# A nanobody against the chaperone NapD

The target is NapD from Azospirillum agricola: MTATPETHISSLVIQHSPDRTEAVRAAASSIAGLDWCASENGKAVVTLVTASAGAVIDHIATLNAVPGVHTTTMVFHHYEPAD

The starting binder is a 126-residue nanobody: QVQLVESGGGLVQAGGSLRLSCAVSGRTISSLDIGWFRQAPGKEREFVAGIIWSIDFTYVADSAKGRFTISRDNAKNSVYLQMDSLKPEDTALYYCAASPPFDFYRIFKSGKDLYWGQGTQVTVSS

Predicted complex (target, then binder):
Amino acid sequence: MTATPETHISSLVIQHSPDRTEAVRAAASSIAGLDWCASENGKAVVTLVTASAGAVIDHIATLNAVPGVHTTTMVFHHYEPAD
Amino acid sequence: QVQLVESGGGLVQAGGSLRLSCAVSGRTISSLDIGWFRQAPGKEREFVAGIIWSIDFTYVADSAKGRFTISRDNAKNSVYLQMDSLKPEDTALYYCAASPPFDFYRIFKSGKDLYWGQGTQVTVSS
């Protein structure tokens, strides 16, 4: 059975220094497929749409490297065949 | 399945306060993410405030920040929107909505495939 293309939809929680919000948002927004949904008091909730689970892991590593980011946690992950 | 019933709307003068309630049945509110939306005549439905209990996160839209507060009562399986310093621009039909937990795009952005209440009217006179 040939593997079909997939769409991965993930929800991430980014905890960061509150005074770094705009810088973290800017860095996060440069990631393809990331949508900054809401942020308050050093906590941001974002979505990430990728073609693979591995891409999610890579993007989490990128976010964790941003100055001021403390943690990036995937709290939701769903995948489905790409159409 | 999941049902939501809003109450607490009414007519109030500018500067006044109202507390909206969203009574949820069919599932505990701890297993849902809950948001409040509103729609004024001739305008698109817009997000007002939301809560994700499992990560202790609340968010209020910029138009309502500092004036509206979202809260819950687990014993009554209800979510509340406390609206203070009301303005005529807050006049709208207010809806609560629920989604499965952690689907942030659904509850904060798209509003698609949410469980919706019937709405409660808020009218703020000048």
């Amino acid at each position: 059975m040939t593997a079909t293309p997939e769409t991965h939809i993930s929800s991430l929680v980014i905890q960061h220094s509150p005074d770094r919000t705009e810088a973290v948002r800017a860095a996060a927004s440069s990631i393809a497929g990331l949508d900054w949904c809401a942020s308050e008091n050093g906590k941001a909730v974002v979505t990430l749409v990728t073609a693979s689970a591995g891409a999610v892991i890579d993007h989490i590593a990128t976010l964790n490297a941003v100055p001021g980011v403390h943690t990036t946690t995937m709290v939701f992950h769903h995948y489905e065949p790409a159409d | 399945q999941v049902q939501l019933v809003e109450s607490g709307g009414g007519l109030v003068q500018a500067g006044g306060s109202l507390r909206l309630s969203c009574a949820v049945s069919g599932r505990t509110i701890s297993s849902l993410d809950i948001g409040w939306f509103r729609q004024a005549p001739g305008k698109e439905r817009e997000f007002v405030a939301g809560i994700i209990w499992s990560i202790d996160f609340t968010y209020v839209a910029d138009s309502a920040k500092g004036r509206f507060t979202i809260s819950r009562d687990n014993a009554k399986n209800s979510v509340y929107l406390q609206m203070d310093s009301l303005k005529p621009e807050d006049t709208a039909l207010y809806y609560c909505a629920a989604s499965p937990p952690f689907d942030f795009y659904r509850i904060f952005k798209s509003g698609k495939d949410l469980y919706w209440g019937q709405g409660t009217q808020v009218t703020v006179s000048s």

The site lies mainly on the target's β-strands, where nonpolar side chains such as Val13, Val45, Val75 and Phe76 sit among polar ones such as Ser11, Asp35, Glu40 and Lys43. The nanobody approaches with its CDR2 and CDR3 loops and a little of its framework. Residues are numbered sequentially along each chain, not by an antibody scheme.

All structures here are computed, and the effect of each mutation is inferred from those predictions rather than measured. Each design is compared with the template, the best design up to that point. Mutations are always in the binder, and NapD's residues are marked as the target's.

## CDR3 beside target Ser11 and Val75

Q: What happens when Phe104, in CDR3, is cut back to alanine (F104A)?

A: The mutation is predicted to diminish binding, so the starting design stays as the template. Phe104 rests against target Ser11, Val13, Val45 and Val75, while the alanine version cannot be placed reliably on the target. A methyl group probably covers too little of this mostly nonpolar patch.

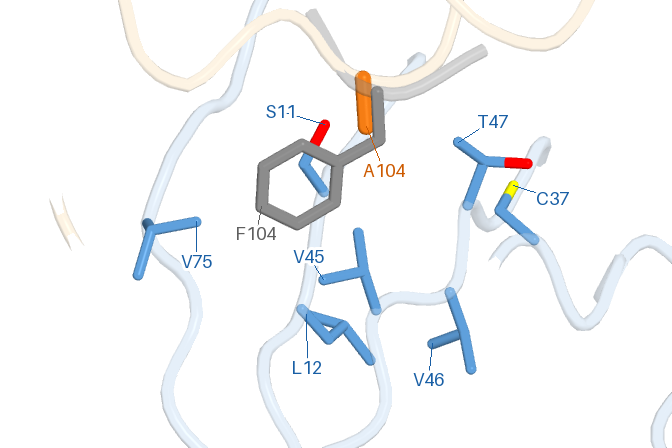
F104A near target Ser11, Val45 and Val75, with the old side chain in gray, the new one in orange and the target's residues in blue. The close-ups each come from a single predicted structure, whose polar contacts are dashed; some don't hold up in repeat predictions, and the text doesn't count them.

Q: How does histidine fare at the same position (F104H)?

A: It is predicted to diminish binding sharply, and is dropped. The position of the complex is again uncertain, so there are no new contacts to read. Histidine offers a flat ring, but a smaller and more polar one, and valines cannot satisfy its nitrogens. Ring shape alone seems insufficient.

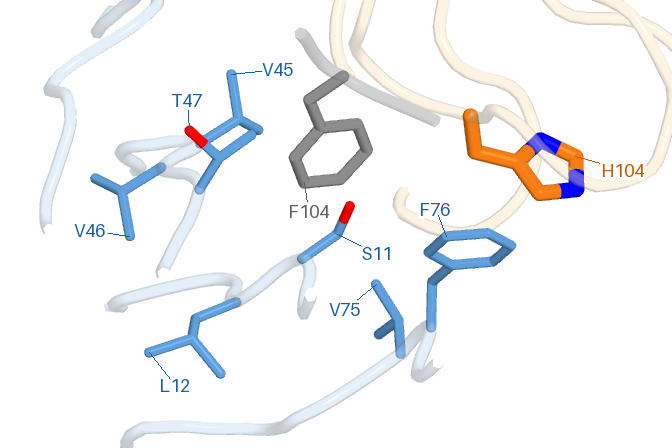
F104H, overlaid on the template's pose, with target Ser11, Val45 and Val75.

Q: What if Phe102, in the same loop, becomes alanine (F102A)?

A: This is predicted to boost binding, and the design becomes the template. Phe102 touches target Val75 and Phe76, and its backbone forms a hydrogen bond with target Ser11. Alanine keeps that bond and the Val75 contact but gives up Phe76, while binder Tyr105 newly reaches target Val49. Removing the ring may let the loop settle more comfortably.

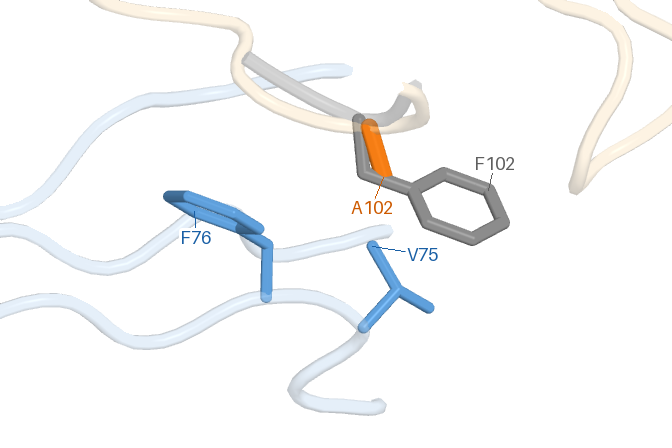
F102A beside target Val75 and Phe76.

Q: With Ala102 in place, what does F104A do?

A: Here it is predicted to diminish binding greatly, so Phe104 stays. In this template the residue makes a backbone hydrogen bond to target Ser11 as well as its earlier contacts. With alanine, no dependable arrangement emerges. The same substitution thus has opposite effects at 102 and 104, suggesting that the ring at 104 is the one holding the loop in place.

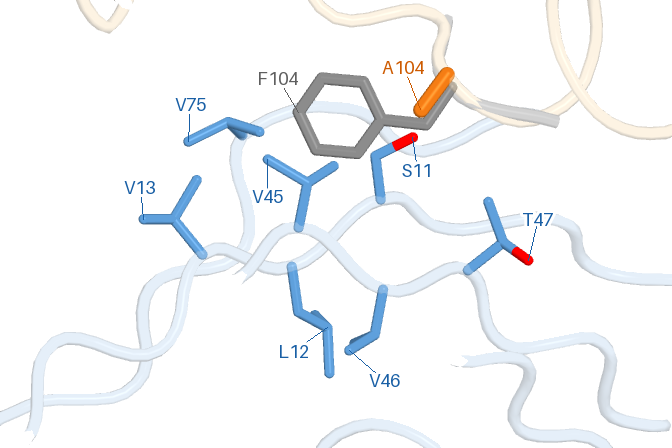
F104A among target Ser11, Val13, Val45 and Val75.

## Across the CDR2 and CDR3 loops

Q: How does the design respond when Phe57, in CDR2, becomes isoleucine (F57I)?

A: Isoleucine is predicted to diminish binding and is not kept. The phenylalanine spans target Ala38, Ser39, Glu40, Lys43 and Val45, whereas isoleucine misses Ala38 and Val45. Binder Ile55 picks up Val45, but binder Phe108 loses it. Both side chains are hydrophobic, so the difference probably lies in the ring's breadth and reach.

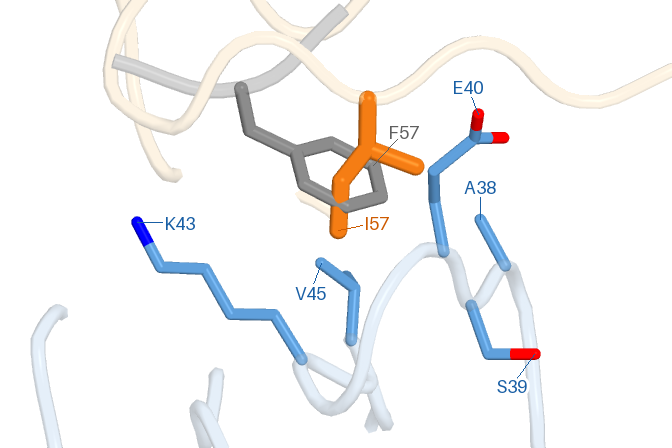
F57I with target Ala38, Ser39, Glu40, Lys43 and Val45.

Q: Back in CDR3, what does leucine do in place of Ala102 (A102L)?

A: It is predicted to boost binding, and Leu102 joins the template. The contacts are unchanged: a backbone hydrogen bond to target Ser11 and contact with target Val75. They do not explain the gain, though leucine may cover the valine better than alanine while fitting more easily than the original rigid ring.

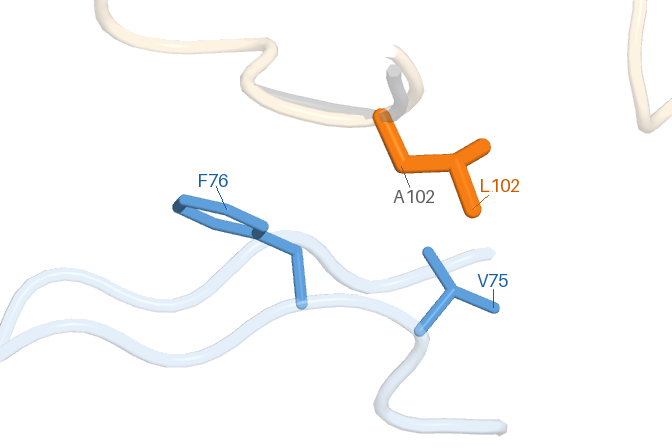
A102L next to target Val75 and Phe76.

Q: What follows from putting proline at the neighbouring Asp103 (D103P)?

A: The change is predicted to diminish binding severely, and Asp103 remains. Both residues lie against target Phe76. Proline gains a backbone hydrogen bond to target Ser11, but binder Leu102 and Phe104 lose theirs, and Phe104 also leaves target Val13. Meanwhile, binder Leu102 reaches target Phe76 and binder Tyr105 reaches target Cys37. Proline restricts the backbone and lacks an amide hydrogen, so it likely reshapes the loop at a cost these new contacts cannot repay.

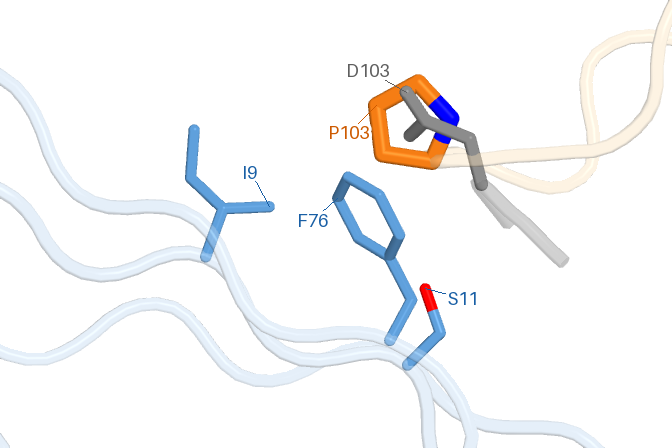
D103P with target Ile9, Ser11 and Phe76.

Q: What is the combined effect of T58S and Y59A in CDR2 and P100R in CDR3?

A: Together they are predicted to boost binding, and all three enter the template. Serine at 58 only grazes target Glu40, as threonine does. Replacing Tyr59 with alanine reduces its contact with target Ala38 to a light touch. Arg100 lies against target Phe76, where proline has no consistent partner. Arginine's long chain and flat, charged tip can suit an aromatic neighbour, but the gain cannot be assigned to any one mutation.

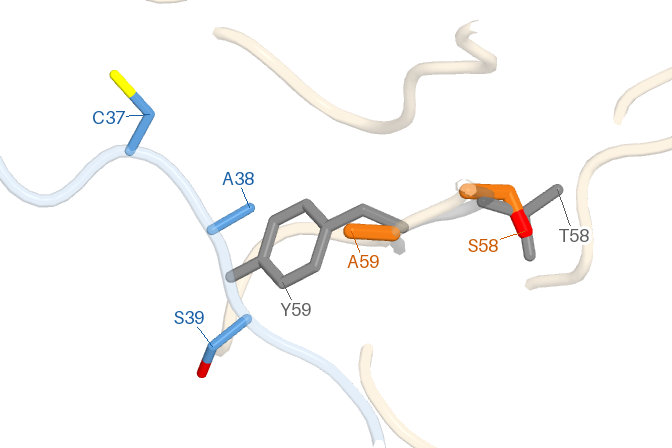
Y59A and T58S near target Cys37, Ala38 and Ser39.

Q: What about exchanging Ile107, in CDR3, for its isomer leucine (I107L)?

A: Leucine is predicted to boost binding and is carried forward. Neither residue makes a lasting contact with the target, so the interface offers no direct explanation. Moving the side chain's branch away from the backbone might help the loop take up its bound shape.

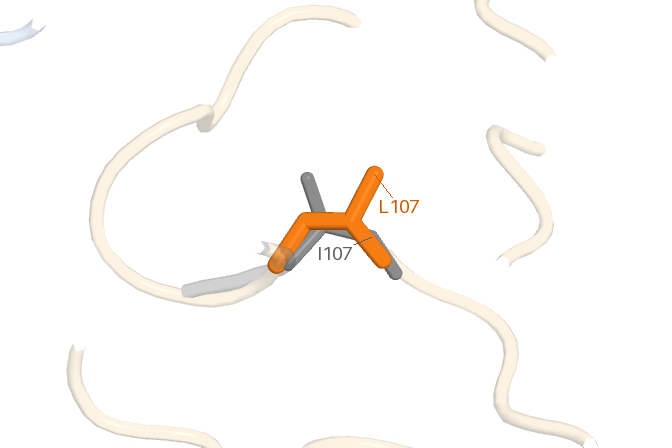
Close-up of I107L, with no target residue near enough to be drawn.

## The CDR2 tip and the flanks of CDR3

Q: What happens when Ile55, at the tip of CDR2, becomes aspartate (I55D)?

A: Aspartate is predicted to diminish binding substantially, so the template is unchanged. Ile55 makes a backbone hydrogen bond to target Lys43, while Asp55 holds no stable contact, even with that positive residue nearby. A carboxylate close to target Val13 and Val45 may be costly to strip of water, drawing the loop tip away.

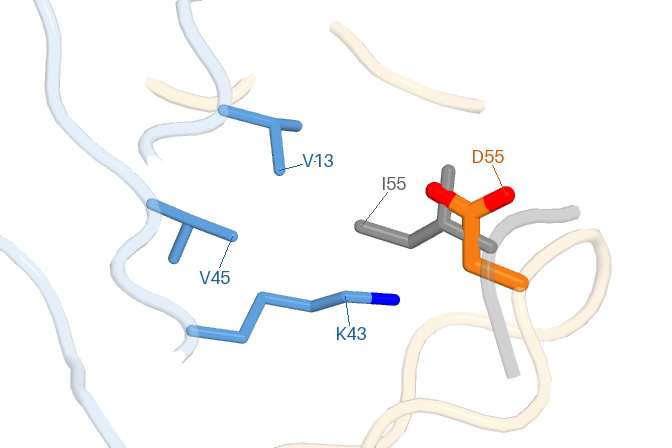
I55D with target Val13, Lys43 and Val45.

Q: How does glutamine do in place of Phe108, in CDR3 (F108Q)?

A: It is predicted to diminish binding strongly and is set aside. Phe108 covers target Cys37, Ala38 and Val45, and with glutamine the modelled complex becomes unreliable. These small, largely nonpolar side chains probably favor a hydrophobic cover over a flexible amide that needs hydrogen-bond partners.

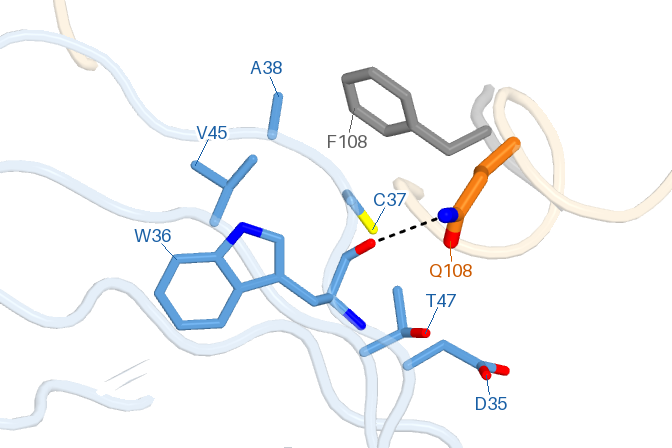
F108Q beside target Cys37, Ala38 and Val45.

Q: What comes of combining D56S in CDR2 with R100G and L102F in CDR3?

A: This set is predicted to diminish binding, and none of it is kept. Ser56 loses the aspartate's faint contact with target Lys43, and Gly100 loses the arginine's contact with target Phe76. Phe102 keeps the bond to target Ser11 and the contact with target Val75, and adds Phe76, while binder Phe108 slips off target Ala38. The result agrees with the earlier preference for leucine at 102, but the mutations cannot be judged separately.

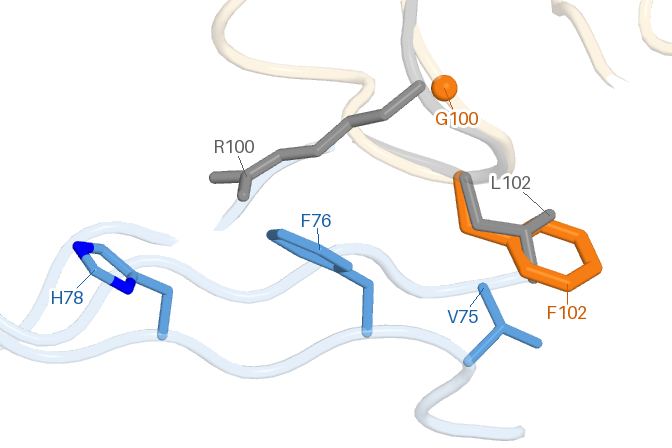
L102F and R100G near target Val75, Phe76 and His78.

Q: What does histidine do in place of Tyr105, in CDR3 (Y105H)?

A: It is predicted to leave binding about the same, and the template keeps tyrosine. Tyr105 meets target Ile9, Thr47 and Val49, and histidine retains Ile9 and Thr47. The Val49 contact therefore looks dispensable, and this position appears more tolerant of a polar ring than 104.

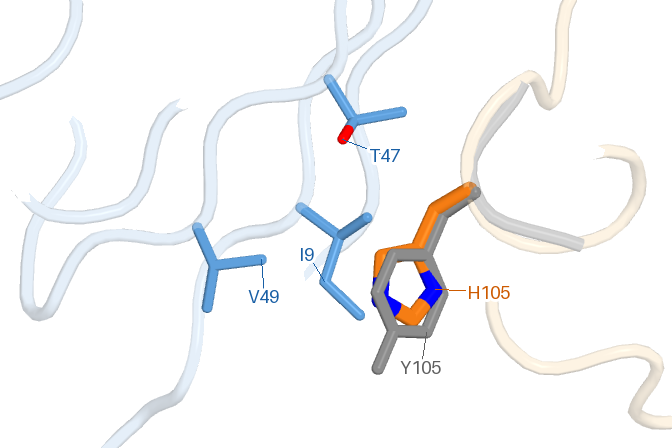
Y105H with target Ile9, Thr47 and Val49.

Q: And if Phe108 gains a hydroxyl group (F108Y)?

A: Tyrosine is predicted to diminish binding by a wide margin, so phenylalanine stays. The ring still touches target Cys37, Ala38 and Val45. Binder Lys65 even gains a salt bridge to target Glu40, and binder Lys109 reaches Cys37, so the contacts do not account for the loss. The hydroxyl may be crowded or buried without a partner. Taken with glutamine, this suggests that polar groups sit poorly here.

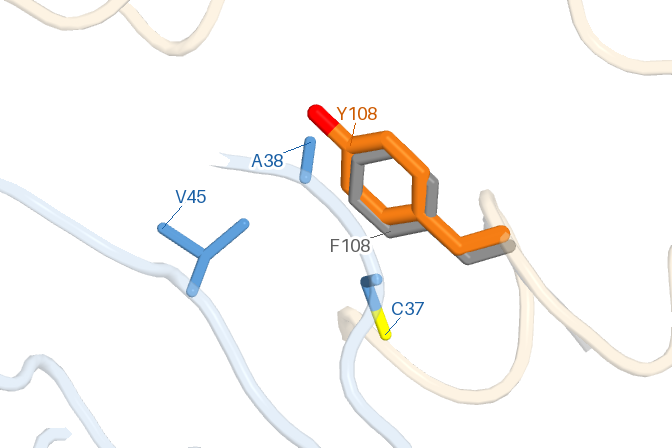
F108Y against target Cys37, Ala38 and Val45.

## Around target Val45 and Phe76

Q: What is the effect of turning Ile52, in CDR2, into tyrosine (I52Y)?

A: This is predicted to diminish binding heavily, and Ile52 is retained. Isoleucine touches target Val45, whereas tyrosine finds no regular contact. Binder Phe104 also loses target Val13 and Val75, although the salt bridge from binder Lys65 to target Glu40 appears again. The larger side chain seems to disturb the packing between the loops, more than offsetting that charge pair.

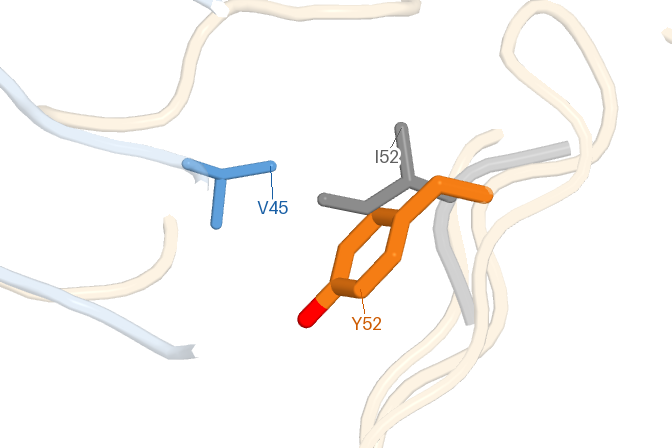
I52Y beside target Val45.

Q: How does arginine fare at position 104 (F104R)?

A: A large effect results: it is predicted to diminish binding, and is not adopted. Phe104's bond to target Ser11 and its fit against target Val13, Val45 and Val75 give way to a complex too uncertain to interpret. Arginine is bulky, but its charge has no obvious partner among valines. All the substitutions here point to a need for both size and nonpolar character.

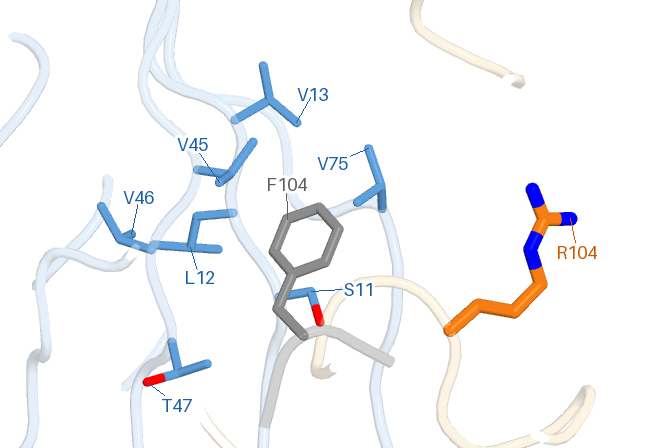
F104R, overlaid on the template's pose, with target Ser11, Val13, Val45 and Val75.

Q: What if Pro101, in CDR3, becomes serine (P101S)?

A: Serine is predicted to diminish binding, so proline stays. Pro101 only brushes target Phe76, and serine loses even that. In addition, binder Arg100 leaves Phe76 and binder Ile52 leaves target Val45. Proline's rigidity probably helps to position its neighbours here, whereas at 103 it appears to force an unsuitable shape.

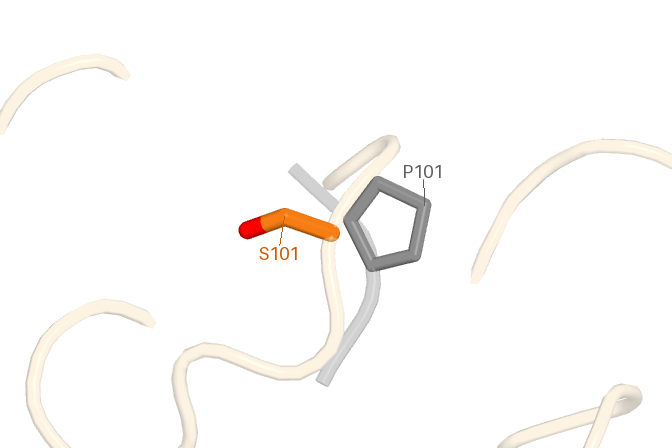
Close-up of P101S, with no target residue within drawing range.

Q: What does threonine do in place of Ile55 (I55T)?

A: It is predicted to diminish binding, though less than aspartate, and is not kept. The backbone hydrogen bond to target Lys43 survives, so the contacts leave the loss unexplained. Threonine is branched like isoleucine but smaller and more polar. The order of isoleucine, threonine and then aspartate suggests a preference for a hydrophobic side chain.

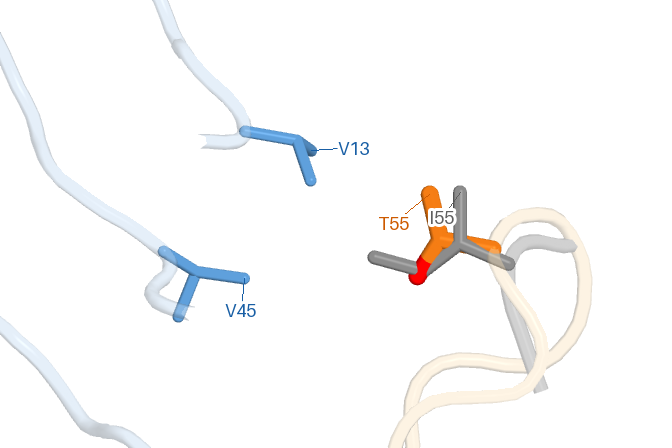
I55T near target Val13 and Val45.

## The whole interface

The best design carries T58S, Y59A, P100R, F102L and I107L. It is predicted to boost binding greatly over the start, and its interface is modelled with confidence.

Its sequence is: QVQLVESGGGLVQAGGSLRLSCAVSGRTISSLDIGWFRQAPGKEREFVAGIIWSIDFSAVADSAKGRFTISRDNAKNSVYLQMDSLKPEDTALYYCAASRPLDFYRLFKSGKDLYWGQGTQVTVSS

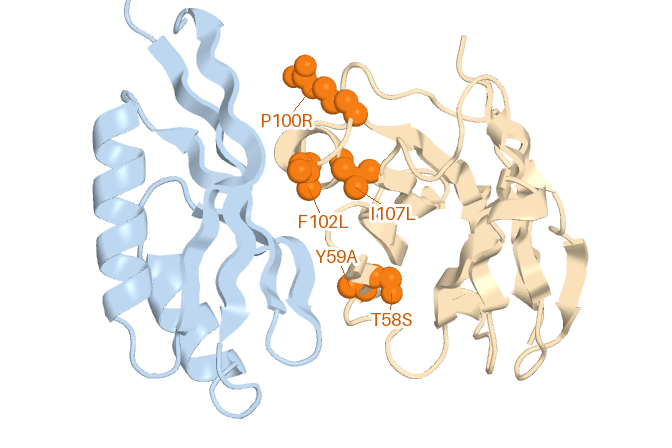
The final complex, with the target in pale blue, the binder in pale orange and the side chains that differ from the start as orange spheres.

The predictions favor a binder that covers NapD's strands with well-fitted nonpolar side chains. Binder Phe104 belongs over target Val13, Val45 and Val75, binder Phe108 over target Cys37, Ala38 and Val45, and binder Phe57 across target Ala38, Ser39, Glu40, Lys43 and Val45. Isoleucine is favored at binder positions 52 and 55, and leucine at 102 and 107, while 105 accepts tyrosine or histidine.

Backbone shape appears to matter too. The favored design keeps Pro101, along with backbone hydrogen bonds from binder Leu102 and Phe104 to target Ser11 and from binder Ile55 to target Lys43. Binder Arg100 lies against target Phe76, though its individual benefit is unresolved. Salt bridges join binder Lys109 to target Asp35 and binder Asp62 to target Arg25, but neither is tested by mutation.

The predictions argue against small, polar or charged residues at 104, polar groups at 55 and 108, a bulky ring at 52, and proline at 103. Extra contacts elsewhere do not appear to make up for disturbing the nonpolar center.